The starting design was an antibody Fv modelled against a GRAM domain-containing protein from Eubacteriales.

Target: MKDAFIASLFHEGVLGGAIYLQSDKVLYRTNKSQLERKYRNLEMPYYRIKRVETGWAFCFPTVTLVMKGGPSYKFIIFNRRRFLTRFQTLKHPPY

Starting design: VH: EVQLQQSGPELVKPGASVKVSCKASGYTITKYPMYWVKQSHGKSLEWIGYIFAALDITSYNQKFKGKATLTVDKSSSTAFMHLNSLTSEDSAVYYCARNYSKDKPGFAYWGQGTSVTVSS VL: DIVLTQSPASLAVSLGQRATISCKASQSLPDGDGGVFNWYQQKPGQPPKLLIYAASKRASAIPARFSGSGSGTDFTLNIHPVQEEDAATYYCQQMSSIPITFGGGTKLEIK

Predicted structure:
Amino acid sequence: MKDAFIASLFHEGVLGGAIYLQSDKVLYRTNKSQLERKYRNLEMPYYRIKRVETGWAFCFPTVTLVMKGGPSYKFIIFNRRRFLTRFQTLKHPPY
Amino acid sequence: EVQLQQSGPELVKPGASVKVSCKASGYTITKYPMYWVKQSHGKSLEWIGYIFAALDITSYNQKFKGKATLTVDKSSSTAFMHLNSLTSEDSAVYYCARNYSKDKPGFAYWGQGTSVTVSS
Amino acid sequence: DIVLTQSPASLAVSLGQRATISCKASQSLPDGDGGVFNWYQQKPGQPPKLLIYAASKRASAIPARFSGSGSGTDFTLNIHPVQEEDAATYYCQQMSSIPITFGGGTKLEIK
Repeated sequence: MKDAFIASLFHEGVLGGAIYLQSDKVLYRTNKSQLERKYRNLEMPYYRIKRVETGWAFCFPTVTLVMKGGPSYKFIIFNRRRFLTRFQTLKHPPY
Repeated sequence: EVQLQQSGPELVKPGASVKVSCKASGYTITKYPMYWVKQSHGKSLEWIGYIFAALDITSYNQKFKGKATLTVDKSSSTAFMHLNSLTSEDSAVYYCARNYSKDKPGFAYWGQGTSVTVSS
Repeated sequence: DIVLTQSPASLAVSLGQRATISCKASQSLPDGDGGVFNWYQQKPGQPPKLLIYAASKRASAIPARFSGSGSGTDFTLNIHPVQEEDAATYYCQQMSSIPITFGGGTKLEIK
């Protein structure tokens, strides 16, 4: 899907899941039942994202969503370039 | 302290298989990828692949697809590399290795190496 | 595949002098600031030992006489002043692109 990405969250380890870029927010979902409910369906509205940082963890590309006034969320996203392109478009629509 | 302890040397005949083990201590084996590296006598290092059990992913160098199979046994904290259909070109020292940390990707921890010798 | 070409293949350096080892990548590393580029030292009968990660950062307990630099396609390991225990083979490595690749090695001899 155009706006769905395989993504793994850094939260007490590395947790496999997916990111969905929606019109108003970034949504991370995982089926790992050992996590708190918040992290199984993590919502990050664009207006609350201060900036995006890139990096590497192990040998994998990462994206960190730096939040306004809260914890930052770091993800492994293998298709990082496509993710950043779509994220920029959805956060800053041309109109 | 992180340690990687590999199984002992193997002397095998062509066409046989070998399973090299790498026992991890000082950390939870599933939380880091385990990398495997081949070094033929007097030659450079070749990356074989990695296995990252927390994400249920395995990645292989195309050169070693079909030759090597990587697994992890969480209960024994041991990674394994299975080599099949051995030839003299598979004779080498094989290493398991781990990253320094998630944010420092270089291979800071290495097993002592397992010598595999394939002879007729 | 990103091919790493080391030069020279071997060098002999007098005690106390500078050893300079070059590693050139066949293409610029992805996200191009040297973030997943490493240097290793290997002595006979031993596994490789991590010296430098992220192109320029020393691993734990590595003496300051080892320094790394470079970005893009051109990377350098410097050893100054060279000491007797530095006789070894040195390998560069990139981990930014699959397959992970190593250089062919540079053998350093003292005297």

Every structure and binding outcome described here was computed rather than measured. Numbering runs sequentially along each chain, and residues not marked heavy or light belong to the target.

The heavy chain gathered around the target's F58, C59 and F60, with heavy Y32, P33, F52, N99, K102 and P105 all touching F58. The light chain rested against W56 and C59. Salt bridges joined heavy D103 to K74 and light D31 to R80.

## Variant 1

Heavy Y32F and K104E with light V36L left predicted binding about the same, so the starting design remained the parent sequence. Heavy F32 still met F58 without its hydroxyl, and heavy 104 made no lasting contact either way. Light L36 reached C59 as well as W56, a gain perhaps offset by heavy K102 approaching the like-charged K74.

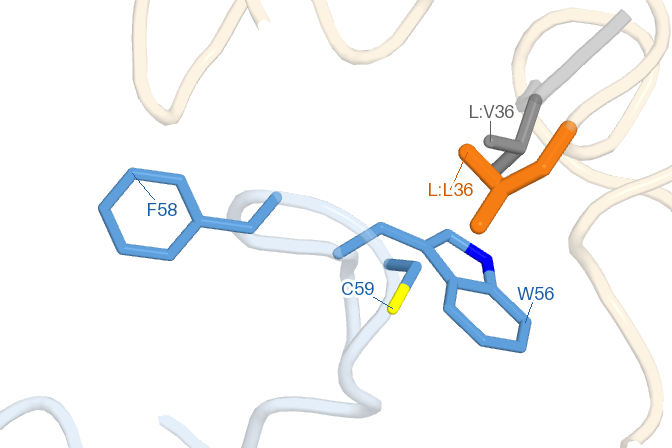
Light V36L beside W56, F58 and C59, with the old side chain gray, the new one orange and target residues blue. These views use one predicted model apiece and draw its polar contacts as dashes; only those that persist from model to model count as bonds in the text.

## Variant 2

Heavy P33A and P105L with light I100P were disfavored by the calculation. The antibody could no longer be placed reliably. Both heavy prolines had pressed against F58, so their rigid rings may have helped shape its pocket.

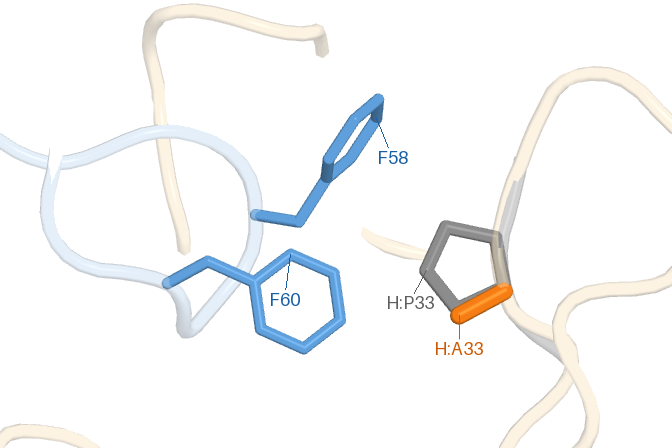
Heavy P33A, overlaid on the parent pose, with F58 and F60.

## Variant 3

Heavy Y32F and Y35L were predicted to destabilize the complex. The shorter heavy L35 lost C59, and heavy P105 slipped off F58. Since heavy Y32F had appeared in a neutral variant, the leucine was the likelier cause.

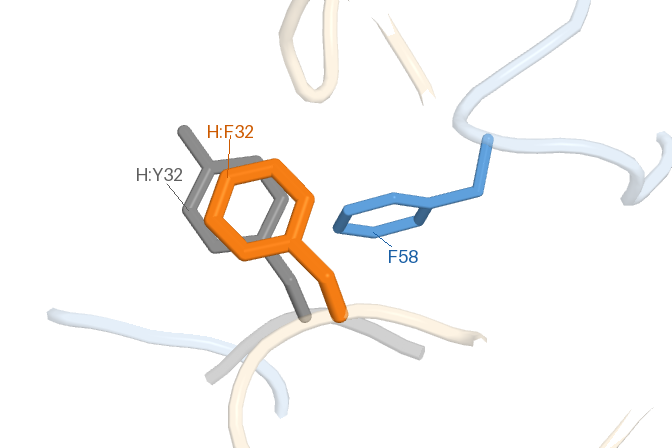
Heavy Y32F beside target F58.

## Variant 4

With heavy A54L, L55F and N99I, the antibody was predicted to bind far more weakly, and its placement was uncertain. Larger side chains may have crowded S8 and V14, where heavy L55 had sat, or branching at heavy 99 may have disturbed the fit around F58.

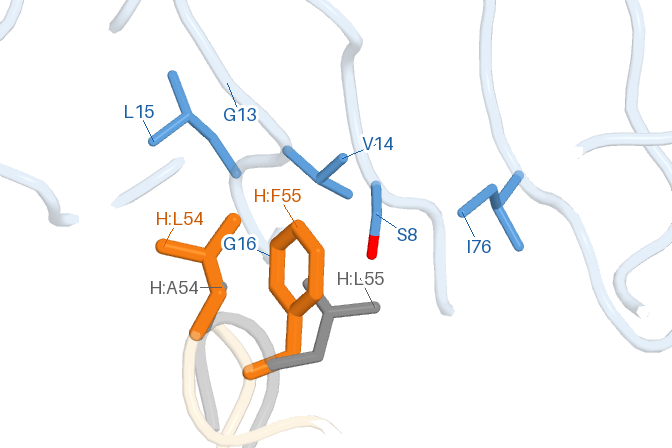
Heavy L55F and A54L, overlaid on the parent pose, near S8, V14 and L15.

## Variant 5

The calculation strongly disfavored heavy Y32E and N99L with light D31G. No dependable pose emerged. The mutations replaced two partners of F58, one with a charge ill suited to a nonpolar ring, and removed the acid paired with R80. Any of these could have mattered.

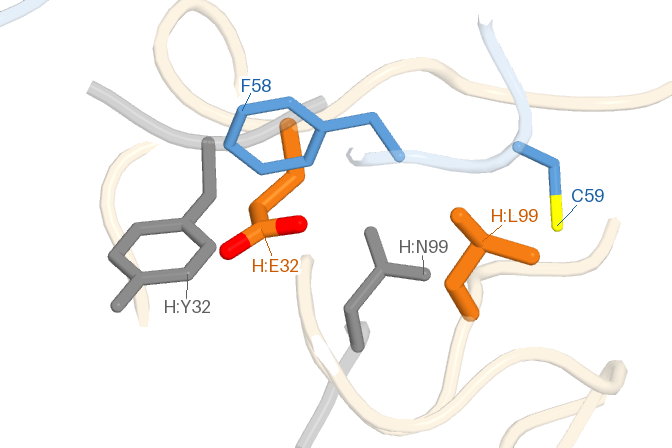
Heavy N99L and Y32E with target F58 and C59.

## Variant 6

Heavy K102M with light V36L and M95A was predicted to destabilize the complex greatly, leaving the pose unresolved. Light V36L had seemed tolerable earlier, so suspicion fell on replacing heavy K102, against F10 and F58, or trimming light M95, against C59.

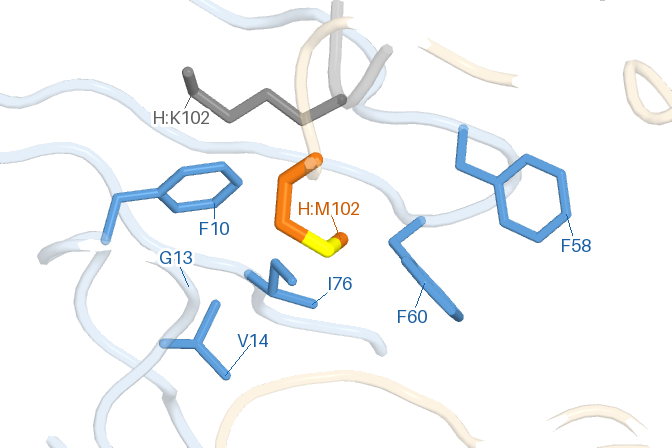
Heavy K102M near target F10, V14, F58 and F60.

## Variant 7

Heavy I57L and K102Y were strongly favored by the calculation and entered the parent sequence. Heavy L57 settled against F60 and F78, which isoleucine had only grazed. Heavy Y102 kept the contacts with F10 and F58 and the backbone hydrogen bond to F58, its ring plausibly suiting these aromatic neighbours better than a charged lysine. The gain came despite loss of the salt bridge from heavy D103 to K74.

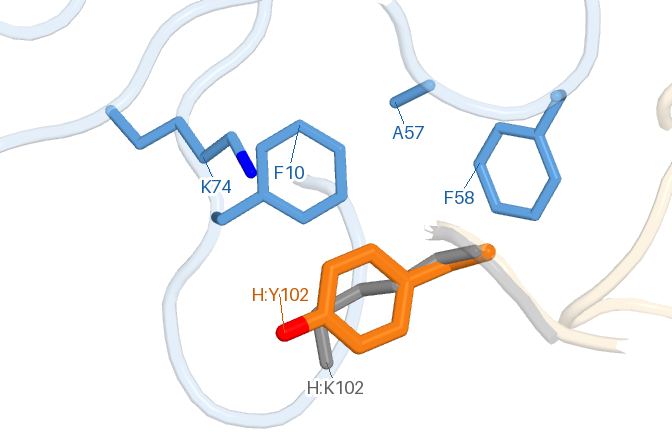
Heavy K102Y among target F10, A57, F58 and K74.

## Variant 8

Heavy Y50W with light P30Q and M95Y was predicted to stabilize the complex, and all three were carried forward. Heavy W50 traded C59 for F78 while keeping F60, light Y95 spanned W56 and C59, and light Q30 stayed peripheral. Heavy Y35 gained a hydrogen bond to the C59 backbone. Broader rings may have filled the interface better, although heavy L57 lost its packing with F60 and light S96 with W56.

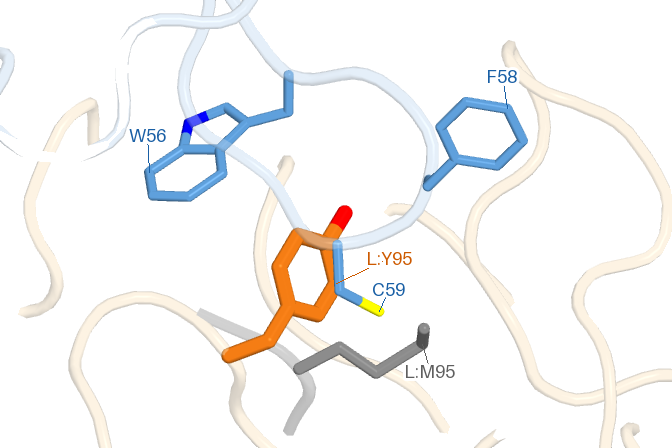
Light M95Y with target W56, F58 and C59.

## Variant 9

Heavy L57F with light D31S and S96R gave a variant predicted to bind more weakly. Heavy F57 kept F78, light S31 gained a hydrogen bond to W56, and light R96 only brushed that ring. These contacts did not explain the decline.

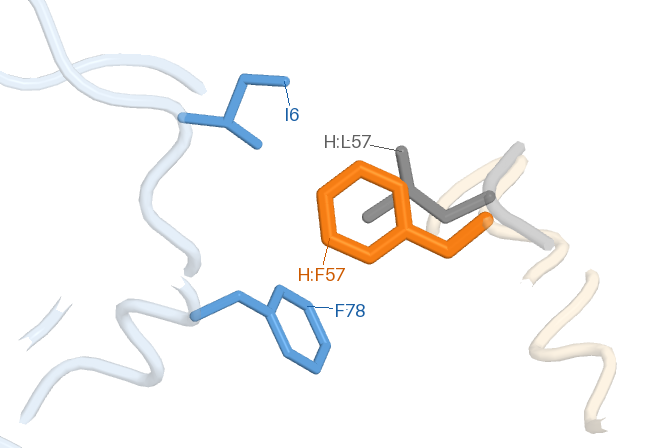
Heavy L57F beside target I6 and F78.

## Variant 10

Light G35S, V36P and I100F were favored by the calculation and joined the parent sequence. Light F100 lay against C59, which isoleucine had scarcely reached, and heavy F107 replaced heavy P105 there. Light P36 kept W56, while light S35 had no stable contact. Serine and proline may have stiffened their loop, where light D31 gained backbone hydrogen bonds with W56 and R80.

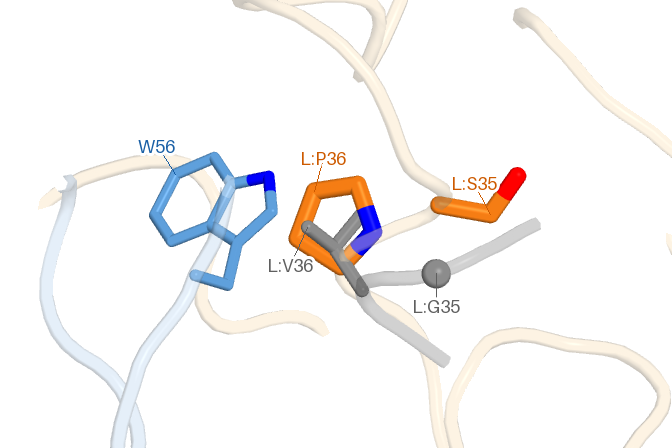
Light V36P and G35S near target W56.

## Variant 11

Heavy W50Y and F107M were predicted to destabilize the complex. Returning to tyrosine kept F60 but gave up F78, and the flexible methionine lost C59. Both losses suggested that large rings were useful for their reach.

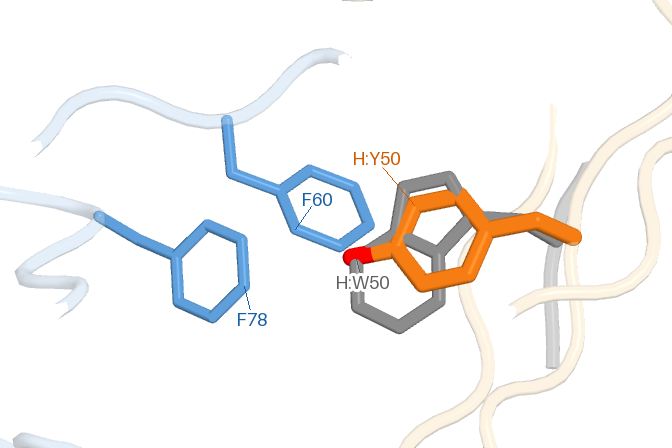
Heavy W50Y with target F60 and F78.

## Variant 12

Carrying heavy Y32M, Y102I and P105L, the antibody was predicted to bind much more weakly. All three positions still touched F58, and heavy L105 added W56 and A57. However, heavy Y35 and F107 both lost C59, with the tyrosine's hydrogen bond moving to the F58 backbone. That shift, or removing two aromatic rings, probably outweighed the added contacts.

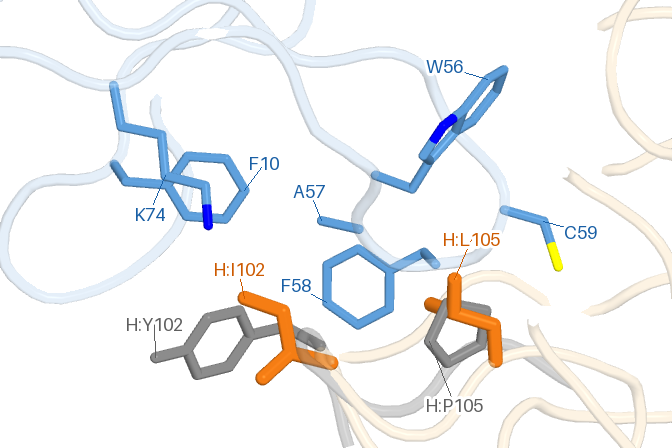
Heavy Y102I and P105L near target F10, W56, A57 and F58.

## Variant 13

Heavy K31G and Y35N with light S96T were disfavored by the calculation. Heavy 31 and light 96 remained marginal, whereas heavy N35 lost both the packing and the hydrogen bond at C59. Asparagine can form such bonds but was probably too short here.

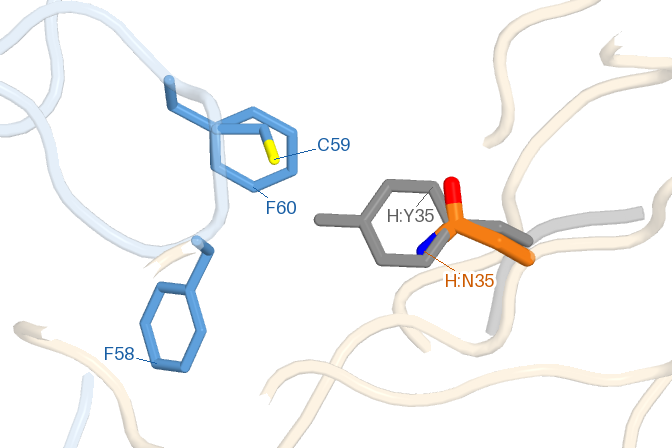
Heavy Y35N beside target F58, C59 and F60.

## Variant 14

Heavy P33F and Y35W with light D33L were predicted to destabilize the complex severely, and no trustworthy pose remained. The bulkier rings may have overfilled the space around F58, C59 and F60. Replacing light D33 could also have upset its backbone hydrogen bonds with T54 and W56.

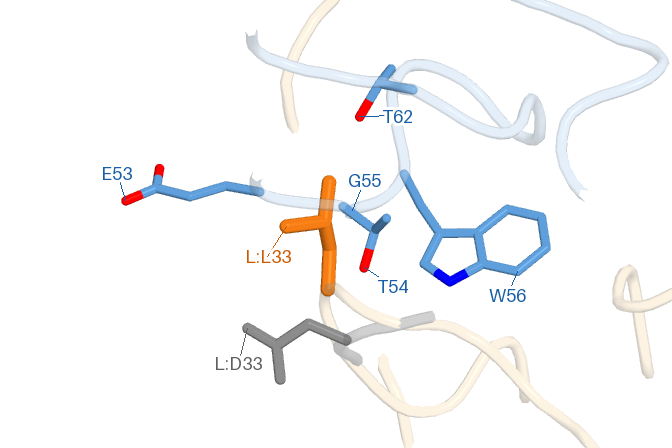
Light D33L, overlaid on the parent pose, near T54, G55 and W56.

## Variant 15

Heavy F107L with light S96W and F100K was strongly disfavored by the calculation. Light W96 gained W56 and R81, but heavy L107 and Y35 lost C59. Light K100 still touched the cysteine, probably at the cost of putting a charge in a nonpolar patch.

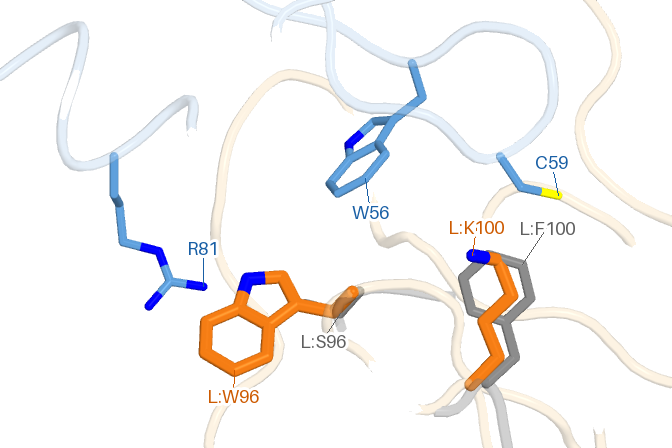
Light S96W and F100K with target W56, C59 and R81.

## Variant 16

After heavy Y35K and light G32R and Y95N, predicted binding was far weaker and the pose uncertain. Two tyrosines bordering C59 had given way to charged or small polar residues, likely undoing its packing. Light R32 may also have repelled R80.

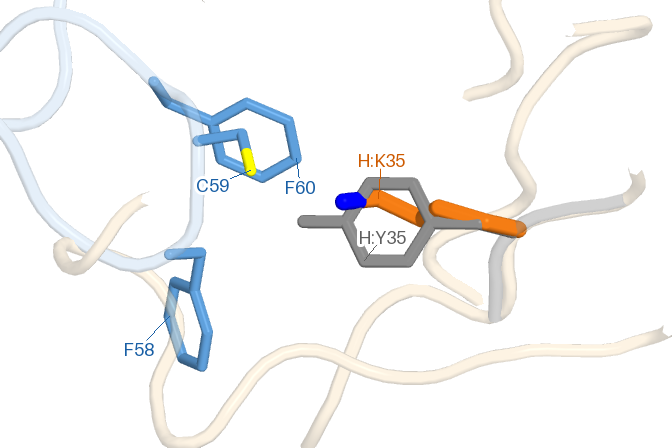
Heavy Y35K, overlaid on the parent pose, with F58, C59 and F60.

## Variant 17

Heavy P33I and L57Y with light P36M were predicted to destabilize the complex sharply. Without a reliable pose, the cause was unclear. Losing the prolines against F58, F60 and W56 may have loosened their loops, and heavy Y57 may have fitted poorly beside F78.

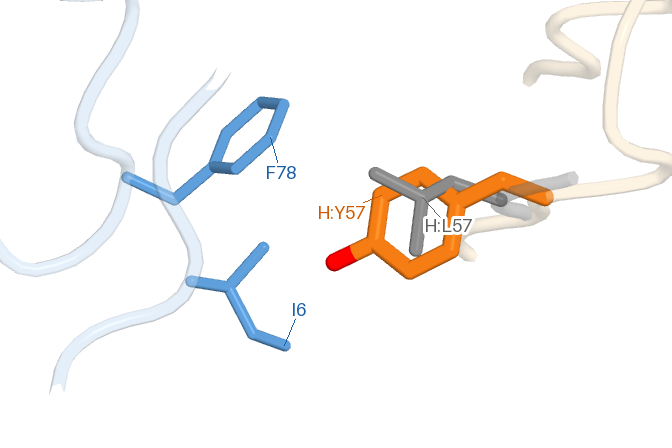
Heavy L57Y, overlaid on the parent pose, with I6 and F78.

## What the predictions favored

The best design was variant 10, predicted to bind far more tightly than the start, with a confidently modelled interface. It carried heavy Y50W, I57L and K102Y, and light P30Q, G35S, V36P, M95Y and I100F.

Final design: VH: EVQLQQSGPELVKPGASVKVSCKASGYTITKYPMYWVKQSHGKSLEWIGWIFAALDLTSYNQKFKGKATLTVDKSSSTAFMHLNSLTSEDSAVYYCARNYSYDKPGFAYWGQGTSVTVSS VL: DIVLTQSPASLAVSLGQRATISCKASQSLQDGDGSPFNWYQQKPGQPPKLLIYAASKRASAIPARFSGSGSGTDFTLNIHPVQEEDAATYYCQQYSSIPFTFGGGTKLEIK

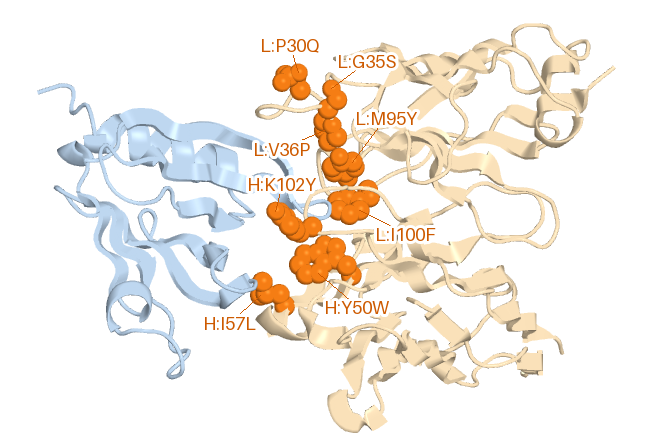
The final complex, with the target pale blue, the binder pale orange and side chains that differ from the start as orange spheres.

The predictions favored a largely aromatic cradle for the target's stretch from W56 to F60, although grouped mutations leave each residue's share an inference. Tyrosines at heavy 32 and 102, prolines at heavy 33 and 105, and heavy F52 and N99 surrounded F58. Rings at heavy 35 and 107 and light 95 and 100 enclosed C59, with heavy Y35 also hydrogen bonding to its backbone. Tryptophan at heavy 50 spanned F60 and F78, while leucines at heavy 55 and 57 covered V14 and F78 respectively. Light P36, D31 and D33 held W56, with light D31 also pairing with R80.

The calculations argued against shortening or charging the rings around C59, replacing heavy Y35 or the interface prolines, and putting aromatic rings in place of those two leucines. Extra contacts elsewhere did not rescue variants that lost packing around C59.